# Mutating a minibinder against a Paenibacillus ArpU family regulator

The target is an ArpU family transcriptional regulator from Paenibacillus.

Target sequence, possibly a single domain: MDAKEMKTAIEKVFKSYRFHSFLNRIDVAEIPEEARLCKAIDEVVSNLDPDEQLLIRERYMKRERITDTQVYSFAFEPSISAVTYMKIRSRAFEKLLYAFSNMGLLAGEGRA

Starting binder: QIYEIEGDYDEETMAEVKKIAKEVSIMDLEDLAGDDNPVEVIGTEMSFEDGILTVRLISDHPEYPEETYLFRVIKVPQ

Predicted starting complex, target first:
């Protein structure tokens, strides 16, 4: 899987996560399986390294997300280089793709 | 803006440096385009002179069809 395919797959999972996580927070969630999945995704992310968690939470999980540039310039304290940020993101993506594959969340693995 | 990237000037190390530089450049172009306006990179041109790697991305984006990114290649002592 190349870098663009990895990024697209990750973005699709977290887009769904943000939607259902919002519904859960306001007690409108009517599908317990989706609520359980959001909790499982939270658990996976909580096991990433601290710098990976900061990146993933700020760029992909929060309802009001900031850009990659904003994360490495302002969310990291001290700020980090774009190159270092890319390395952290790649490590996080590799771990997340492995976990999400085992959970059946990736586009090519069964369900829409 | 000019980025920094660790490497060396031999052909094999520069191939890896170019790969990383391209990926960083694409990331910044995607930020510039925004999440609601995906961009497809359709061409890449690179040149290296005086320790500076220049990455020129050609894309399908109507506002950013060509963007240039500069990387100073920092030699790492052994």

All structures and binding effects described here are inferred by computation, and none has been measured.

## Round 1: E to L at position 23

Q: What follows from changing E to L at position 23, in the first helix of the starting binder?

A: The mutation is predicted to be strongly deleterious. Binder E23 rests against target M86, whereas the L23 variant cannot be placed reliably on the target. That contact does not explain the loss, since leucine could also pack against methionine. The starting design remains the baseline, the best design so far.

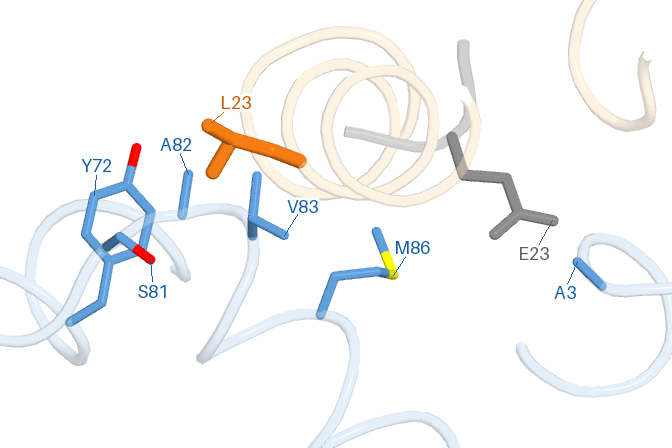
E to L at position 23, overlaid on the baseline pose, with the old side chain in gray, the new one in orange and target residues, including A82, V83 and M86, in blue. Here and below, any dashes link polar atoms that lie close in one sampled model; some don't hold up in repeat predictions, and the text doesn't count them.

## Round 2: D to N at position 31

Q: How does the binder fare with D to N at position 31, further along that helix?

A: A strongly deleterious effect is predicted, so D31 stays. Binder D31 packs against target T67 and D68 and hydrogen bonds to the backbone of D68 and T69, with a further bond to T69. Asparagine has a similar shape but yields no dependable complex. The charged carboxylate may be the better hydrogen bond acceptor here, despite the like charge of target D68 nearby.

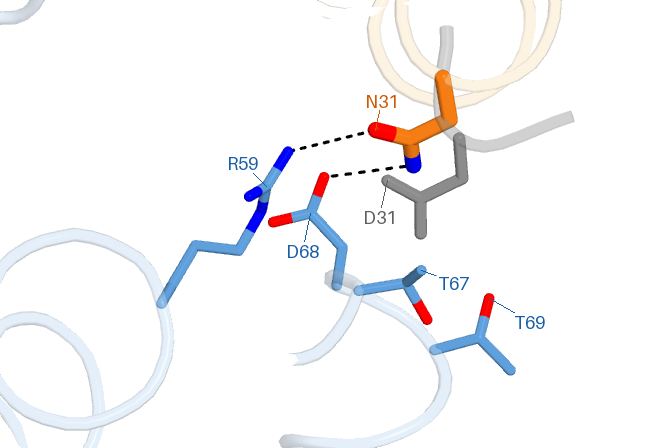
D to N at position 31, with target R59, T67, D68 and T69.

## Round 3: E to Q at position 30

Q: What is the effect of E to Q at position 30 of the binder helix?

A: This is predicted to be strongly deleterious, and the baseline keeps E30. The glutamate lies against target K7 and forms a salt bridge with it, while with Q30 the binder's placement becomes uncertain. Glutamine preserves the length but removes the charge, which suggests that the ion pair matters.

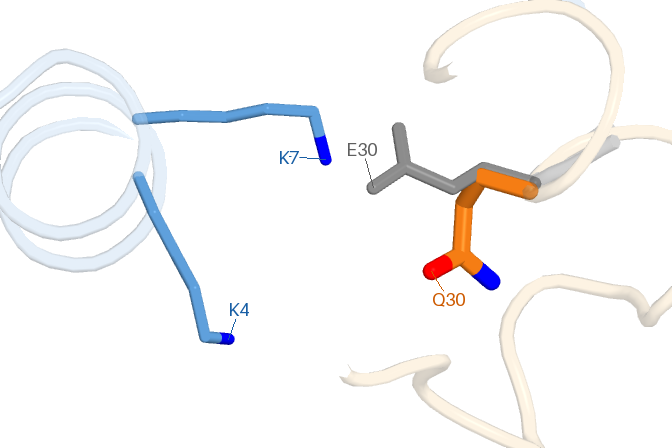
E to Q at position 30, beside target K4 and K7.

## Round 4: D to H at position 31

Q: What happens with D to H at position 31 in the helix?

A: Histidine is predicted to be highly deleterious and is not kept. No trustworthy arrangement replaces the hydrogen bonds from binder D31 to target D68 and T69. A bulkier, mostly uncharged ring probably cannot meet those backbone groups as a compact carboxylate does.

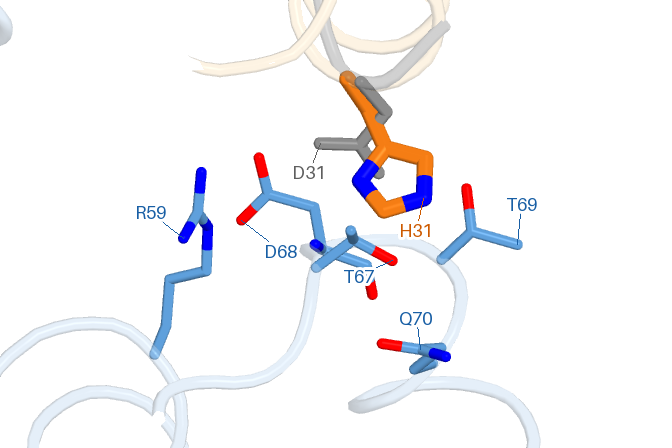
D to H at position 31, overlaid on the baseline pose near target T67, D68, T69 and Q70.

## Round 5: V to M at position 24

Q: How does V to M at position 24, also in the helix, compare with the baseline?

A: The prediction is strongly deleterious, leaving V24 in place. This valine nestles against target A82, V83 and M86, but the M24 variant finds no convincing fit. Both side chains are nonpolar, so shape is the likely issue: a short, branched residue may fill a space that cannot take a longer one.

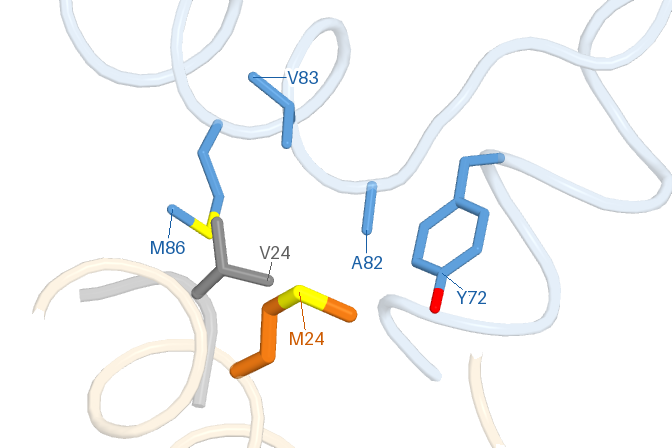
V to M at position 24, with target Y72, A82, V83 and M86.

## Round 6: M to H at position 27

Q: What does M to H at position 27 of the helix do?

A: It is predicted to be severely deleterious, and M27 is retained. The binder's methionine reaches across target D68, Y72, Y85, M86 and R89, whereas histidine leaves the complex poorly defined. A flexible, nonpolar chain plausibly molds itself to these side chains better than a rigid, polar ring.

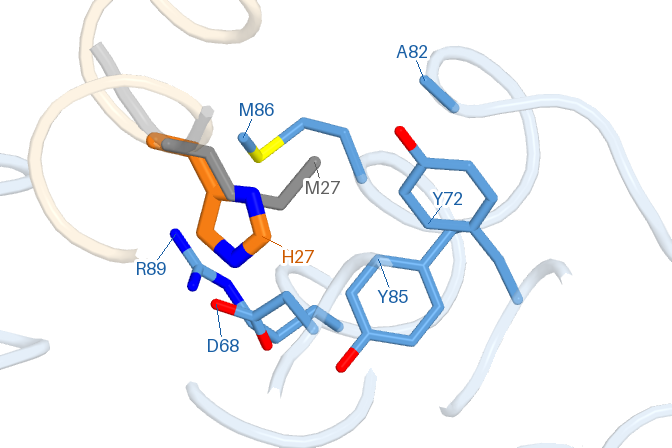
M to H at position 27, overlaid on the baseline pose among target D68, Y72, Y85, M86 and R89.

## Round 7: I to S at position 20

Q: What is the outcome of I to S at position 20, earlier in the helix?

A: Serine is predicted to be strongly deleterious, so the baseline is unchanged. Binder I20 makes a hydrophobic contact with target V83, and the S20 variant has no reliable docked position. A small hydroxyl side chain probably offers too little nonpolar surface to cover that valine.

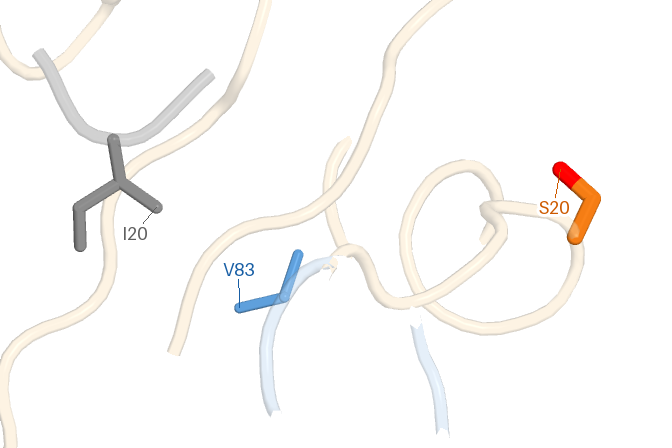
I to S at position 20, overlaid on the baseline pose beside target V83.

## Round 8: I to L at position 20

Q: What is the outcome of I to L at position 20 of the helix?

A: The mutation is predicted to be beneficial, and L20 enters the baseline. Where binder I20 packs against target V83 alone, L20 keeps that contact and also reaches M86 and K87. Leucine is the same size as isoleucine but branches farther from the backbone, which seems to spread its nonpolar surface over more of the target helix. Together with the serine result, this suggests that both hydrophobicity and shape count here.

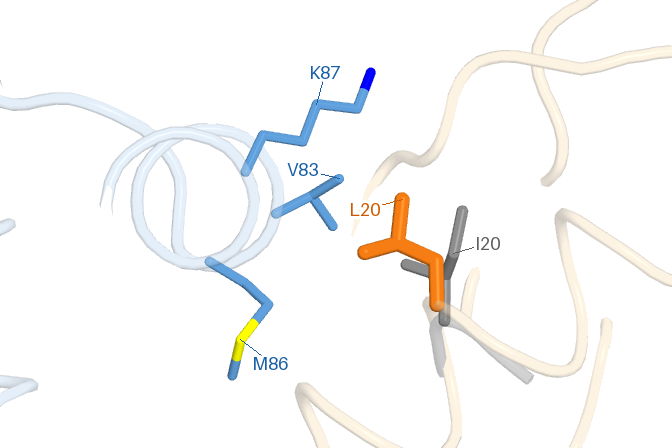
I to L at position 20, with target V83, M86 and K87.

## Round 9: V to N at position 24

Q: With L20 in the helix, how does V to N at position 24 fare?

A: A large deleterious effect is predicted, and V24 stays. Valine's packing against target A82, V83 and M86 gives way to an uncertain complex. Asparagine would bring an amide to a nonpolar patch, probably giving up water without gaining hydrogen bonds. With methionine also disfavored, the site appears to call for a residue that is both compact and hydrophobic.

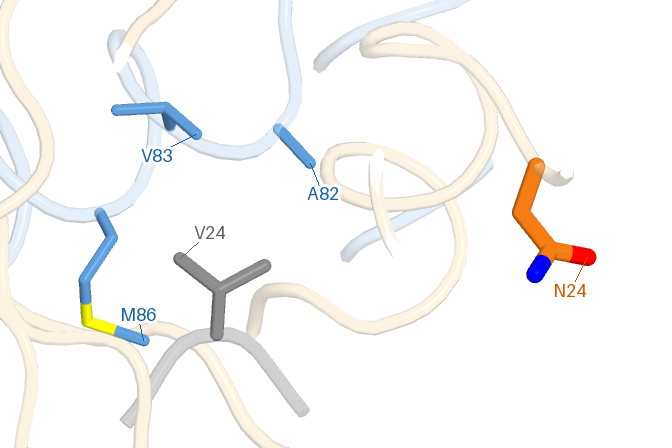
V to N at position 24, overlaid on the baseline pose against target A82, V83 and M86.

## Round 10: Y to F at position 3

Q: What follows from Y to F at position 3, in the binder's first strand?

A: Phenylalanine is predicted to be beneficial, so F3 joins L20 in the baseline. Both rings pack against target A82, so the contacts alone do not explain the gain. One possibility is that a ring without a hydroxyl is better suited to lying beside this small nonpolar residue.

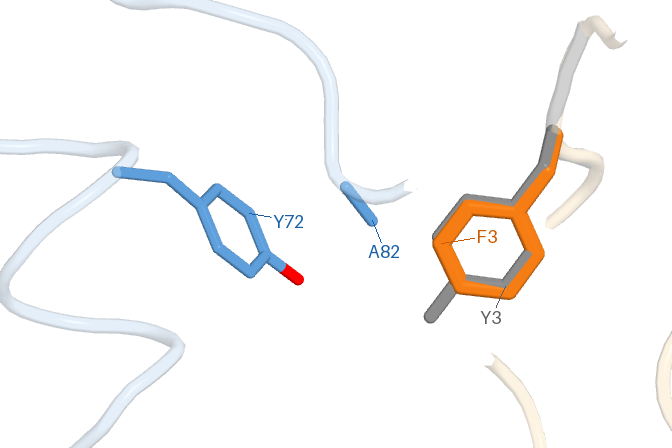
Y to F at position 3, with target Y72 and A82.

## Round 11: E to L at position 23

Q: On the baseline carrying F3 and L20, what does E to L at position 23 do?

A: It is again predicted to be strongly deleterious and is dropped. Binder E23 still leans from the helix onto target M86, and the leucine variant again lacks a credible placement. Nothing in that contact accounts for so large a penalty.

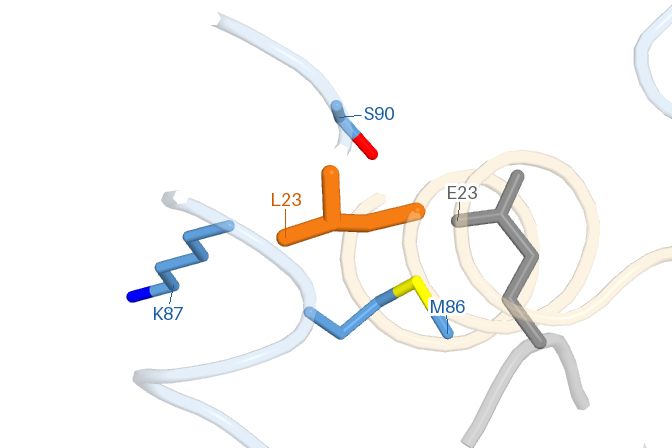
E to L at position 23, overlaid on the baseline pose near target M86, K87 and S90.

## Round 12: M to Q at position 27

Q: How does the design respond to M to Q at position 27 in the helix?

A: The predicted effect is highly deleterious, and M27 remains. In this baseline the methionine contacts target D68, Y85 and M86, while Q27 gives no well-defined complex. Glutamine is similarly long and flexible, so those traits seem insufficient. Both it and histidine are more polar than methionine, pointing to a need for nonpolar packing.

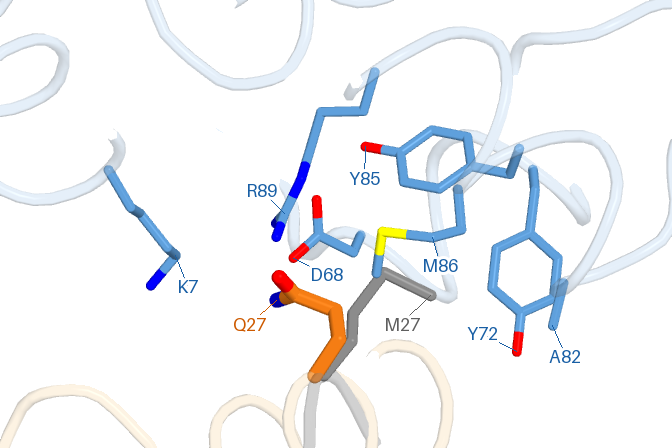
M to Q at position 27, overlaid on the baseline pose among target D68, Y72, Y85, M86 and R89.

## Round 13: D to T at position 31

Q: What comes of D to T at position 31 of the helix?

A: Threonine is predicted to be strongly deleterious, so the baseline holds. Binder D31 here packs against target D68 and hydrogen bonds to T69 and to the backbone of both residues. The T31 variant cannot be positioned with confidence. Asparagine, histidine and threonine differ in shape but all lack the carboxylate, making its loss the simplest shared explanation.

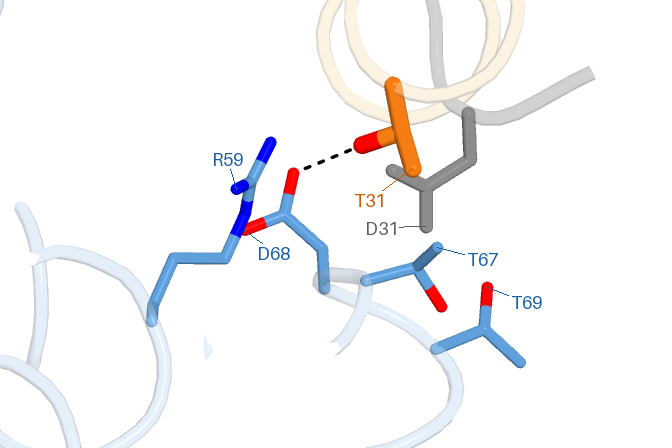
D to T at position 31, with target R59, T67, D68 and T69.

## Round 14: E to I at position 23

Q: What is the effect of E to I at position 23 in the helix?

A: This mutation is predicted to be severely deleterious and is not adopted. Binder E23 packs against target M86, but with isoleucine no dependable interface emerges. Branching near the backbone might fit poorly here, although that would not explain the leucine results, and the contacts leave the cause open.

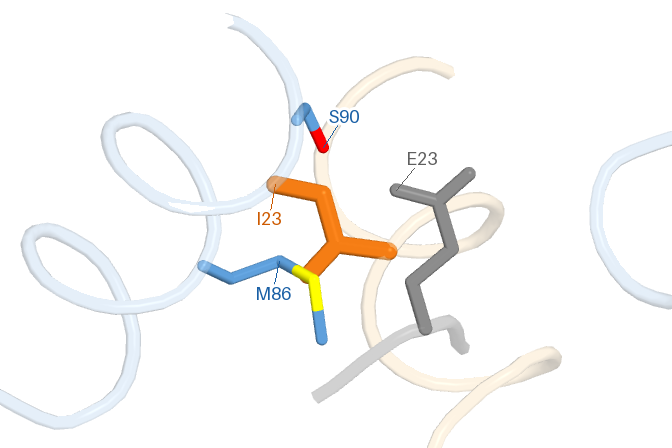
E to I at position 23, overlaid on the baseline pose beside target M86 and S90.

## Round 15: F to M at position 71

Q: What happens with F to M at position 71, in the binder's fourth strand?

A: The change is predicted to be strongly deleterious, and F71 is kept. The ring only grazes target V83, yet the M71 variant has no reliable placement. So slight a contact hardly explains the result. The phenylalanine may instead support the binder's own fold and so help position the residues that face the target.

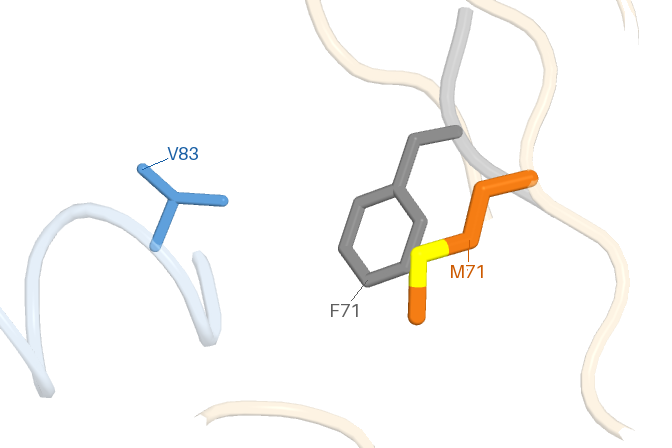
F to M at position 71, with target V83.

## Round 16: D to E at position 28

Q: How does D to E at position 28 of the helix compare with the baseline?

A: A beneficial effect is predicted, and E28 is carried forward with F3 and L20. Binder D28 hydrogen bonds to target Y72 in the starting design, but in the baseline entering this round it merely brushes target T69. E28 makes the bond to Y72 again. Its extra methylene probably lets the same acidic group reach the tyrosine more comfortably.

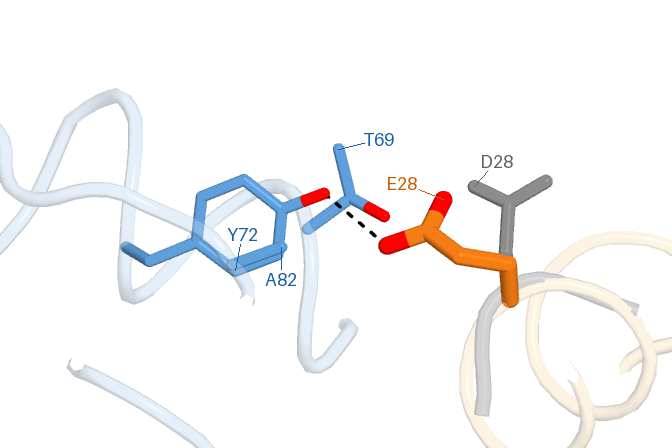
D to E at position 28, with target T69, Y72 and A82.

## Round 17: E to L at position 23

Q: On the baseline carrying F3, L20 and E28, what does E to L at position 23 do?

A: This time it is predicted to be neutral, and the baseline keeps E23. L23 packs against target M86 just as the glutamate does. The only sequence difference from round 11 is binder E28, whose bond to target Y72 may steady the helix on the target enough to tolerate leucine. A mutation's predicted effect can thus depend heavily on the rest of the design.

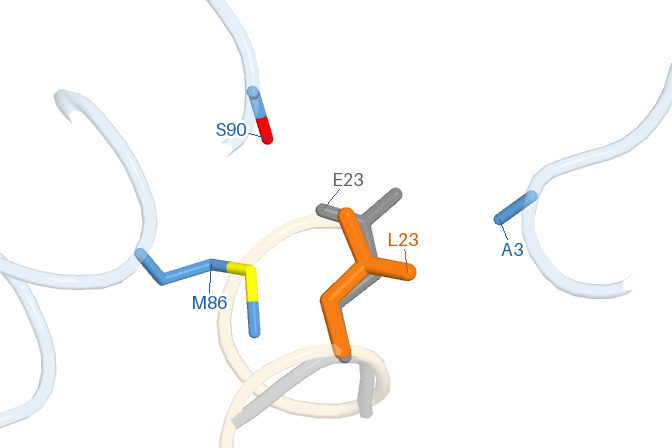
E to L at position 23, with target A3, M86 and S90.

## Round 18: S to E at position 47

Q: What follows from S to E at position 47, in the binder's second strand?

A: The prediction is neutral, so S47 stays. Neither serine nor glutamate makes a lasting contact with the target, and the added charge presumably has no partner within reach.

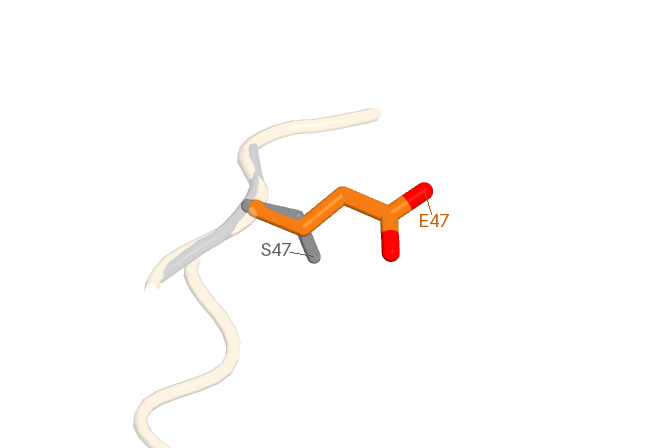
S to E at position 47, with no target residue near enough to be drawn.

## The resulting design

The best design combines Y to F at position 3, I to L at position 20 and D to E at position 28. Together these are predicted to be strongly beneficial relative to the start, and the interface is modelled with confidence.

Final binder: QIFEIEGDYDEETMAEVKKLAKEVSIMELEDLAGDDNPVEVIGTEMSFEDGILTVRLISDHPEYPEETYLFRVIKVPQ

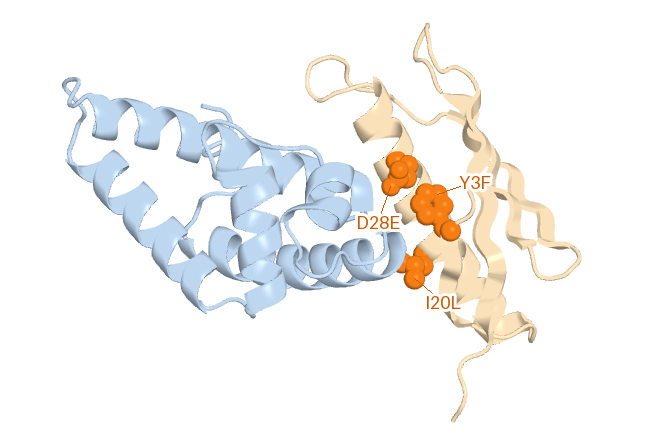
The whole final complex, with the target in pale blue, the binder in pale orange and the changed side chains F3, L20 and E28 as orange spheres.

## What this target wants from a binder

The predictions favor well-fitted nonpolar side chains over target A82, V83 and M86. On the binder helix, that means leucine at position 20, compact valine at 24 and methionine at 27, which also reaches target D68, Y72 and Y85. From the first strand, binder F3 and I5 cover target A82 and V83 respectively.

Around this patch, the models favor acidic binder residues: E28 for a hydrogen bond to target Y72, E30 for a salt bridge with target K7, and D31 for the backbone of target D68 and T69. In the binder's loops, D35 pairs with target R59 and R65, and E40 with target K4, though no round tests either.

The predictions argue against polar replacements at binder positions 20, 24 and 27, a longer side chain at 24, loss of the charge at 30 or 31, and methionine in place of F71. Glutamate is the safer choice at position 23, where leucine is tolerated only alongside E28 and isoleucine is disfavored in the one design tested.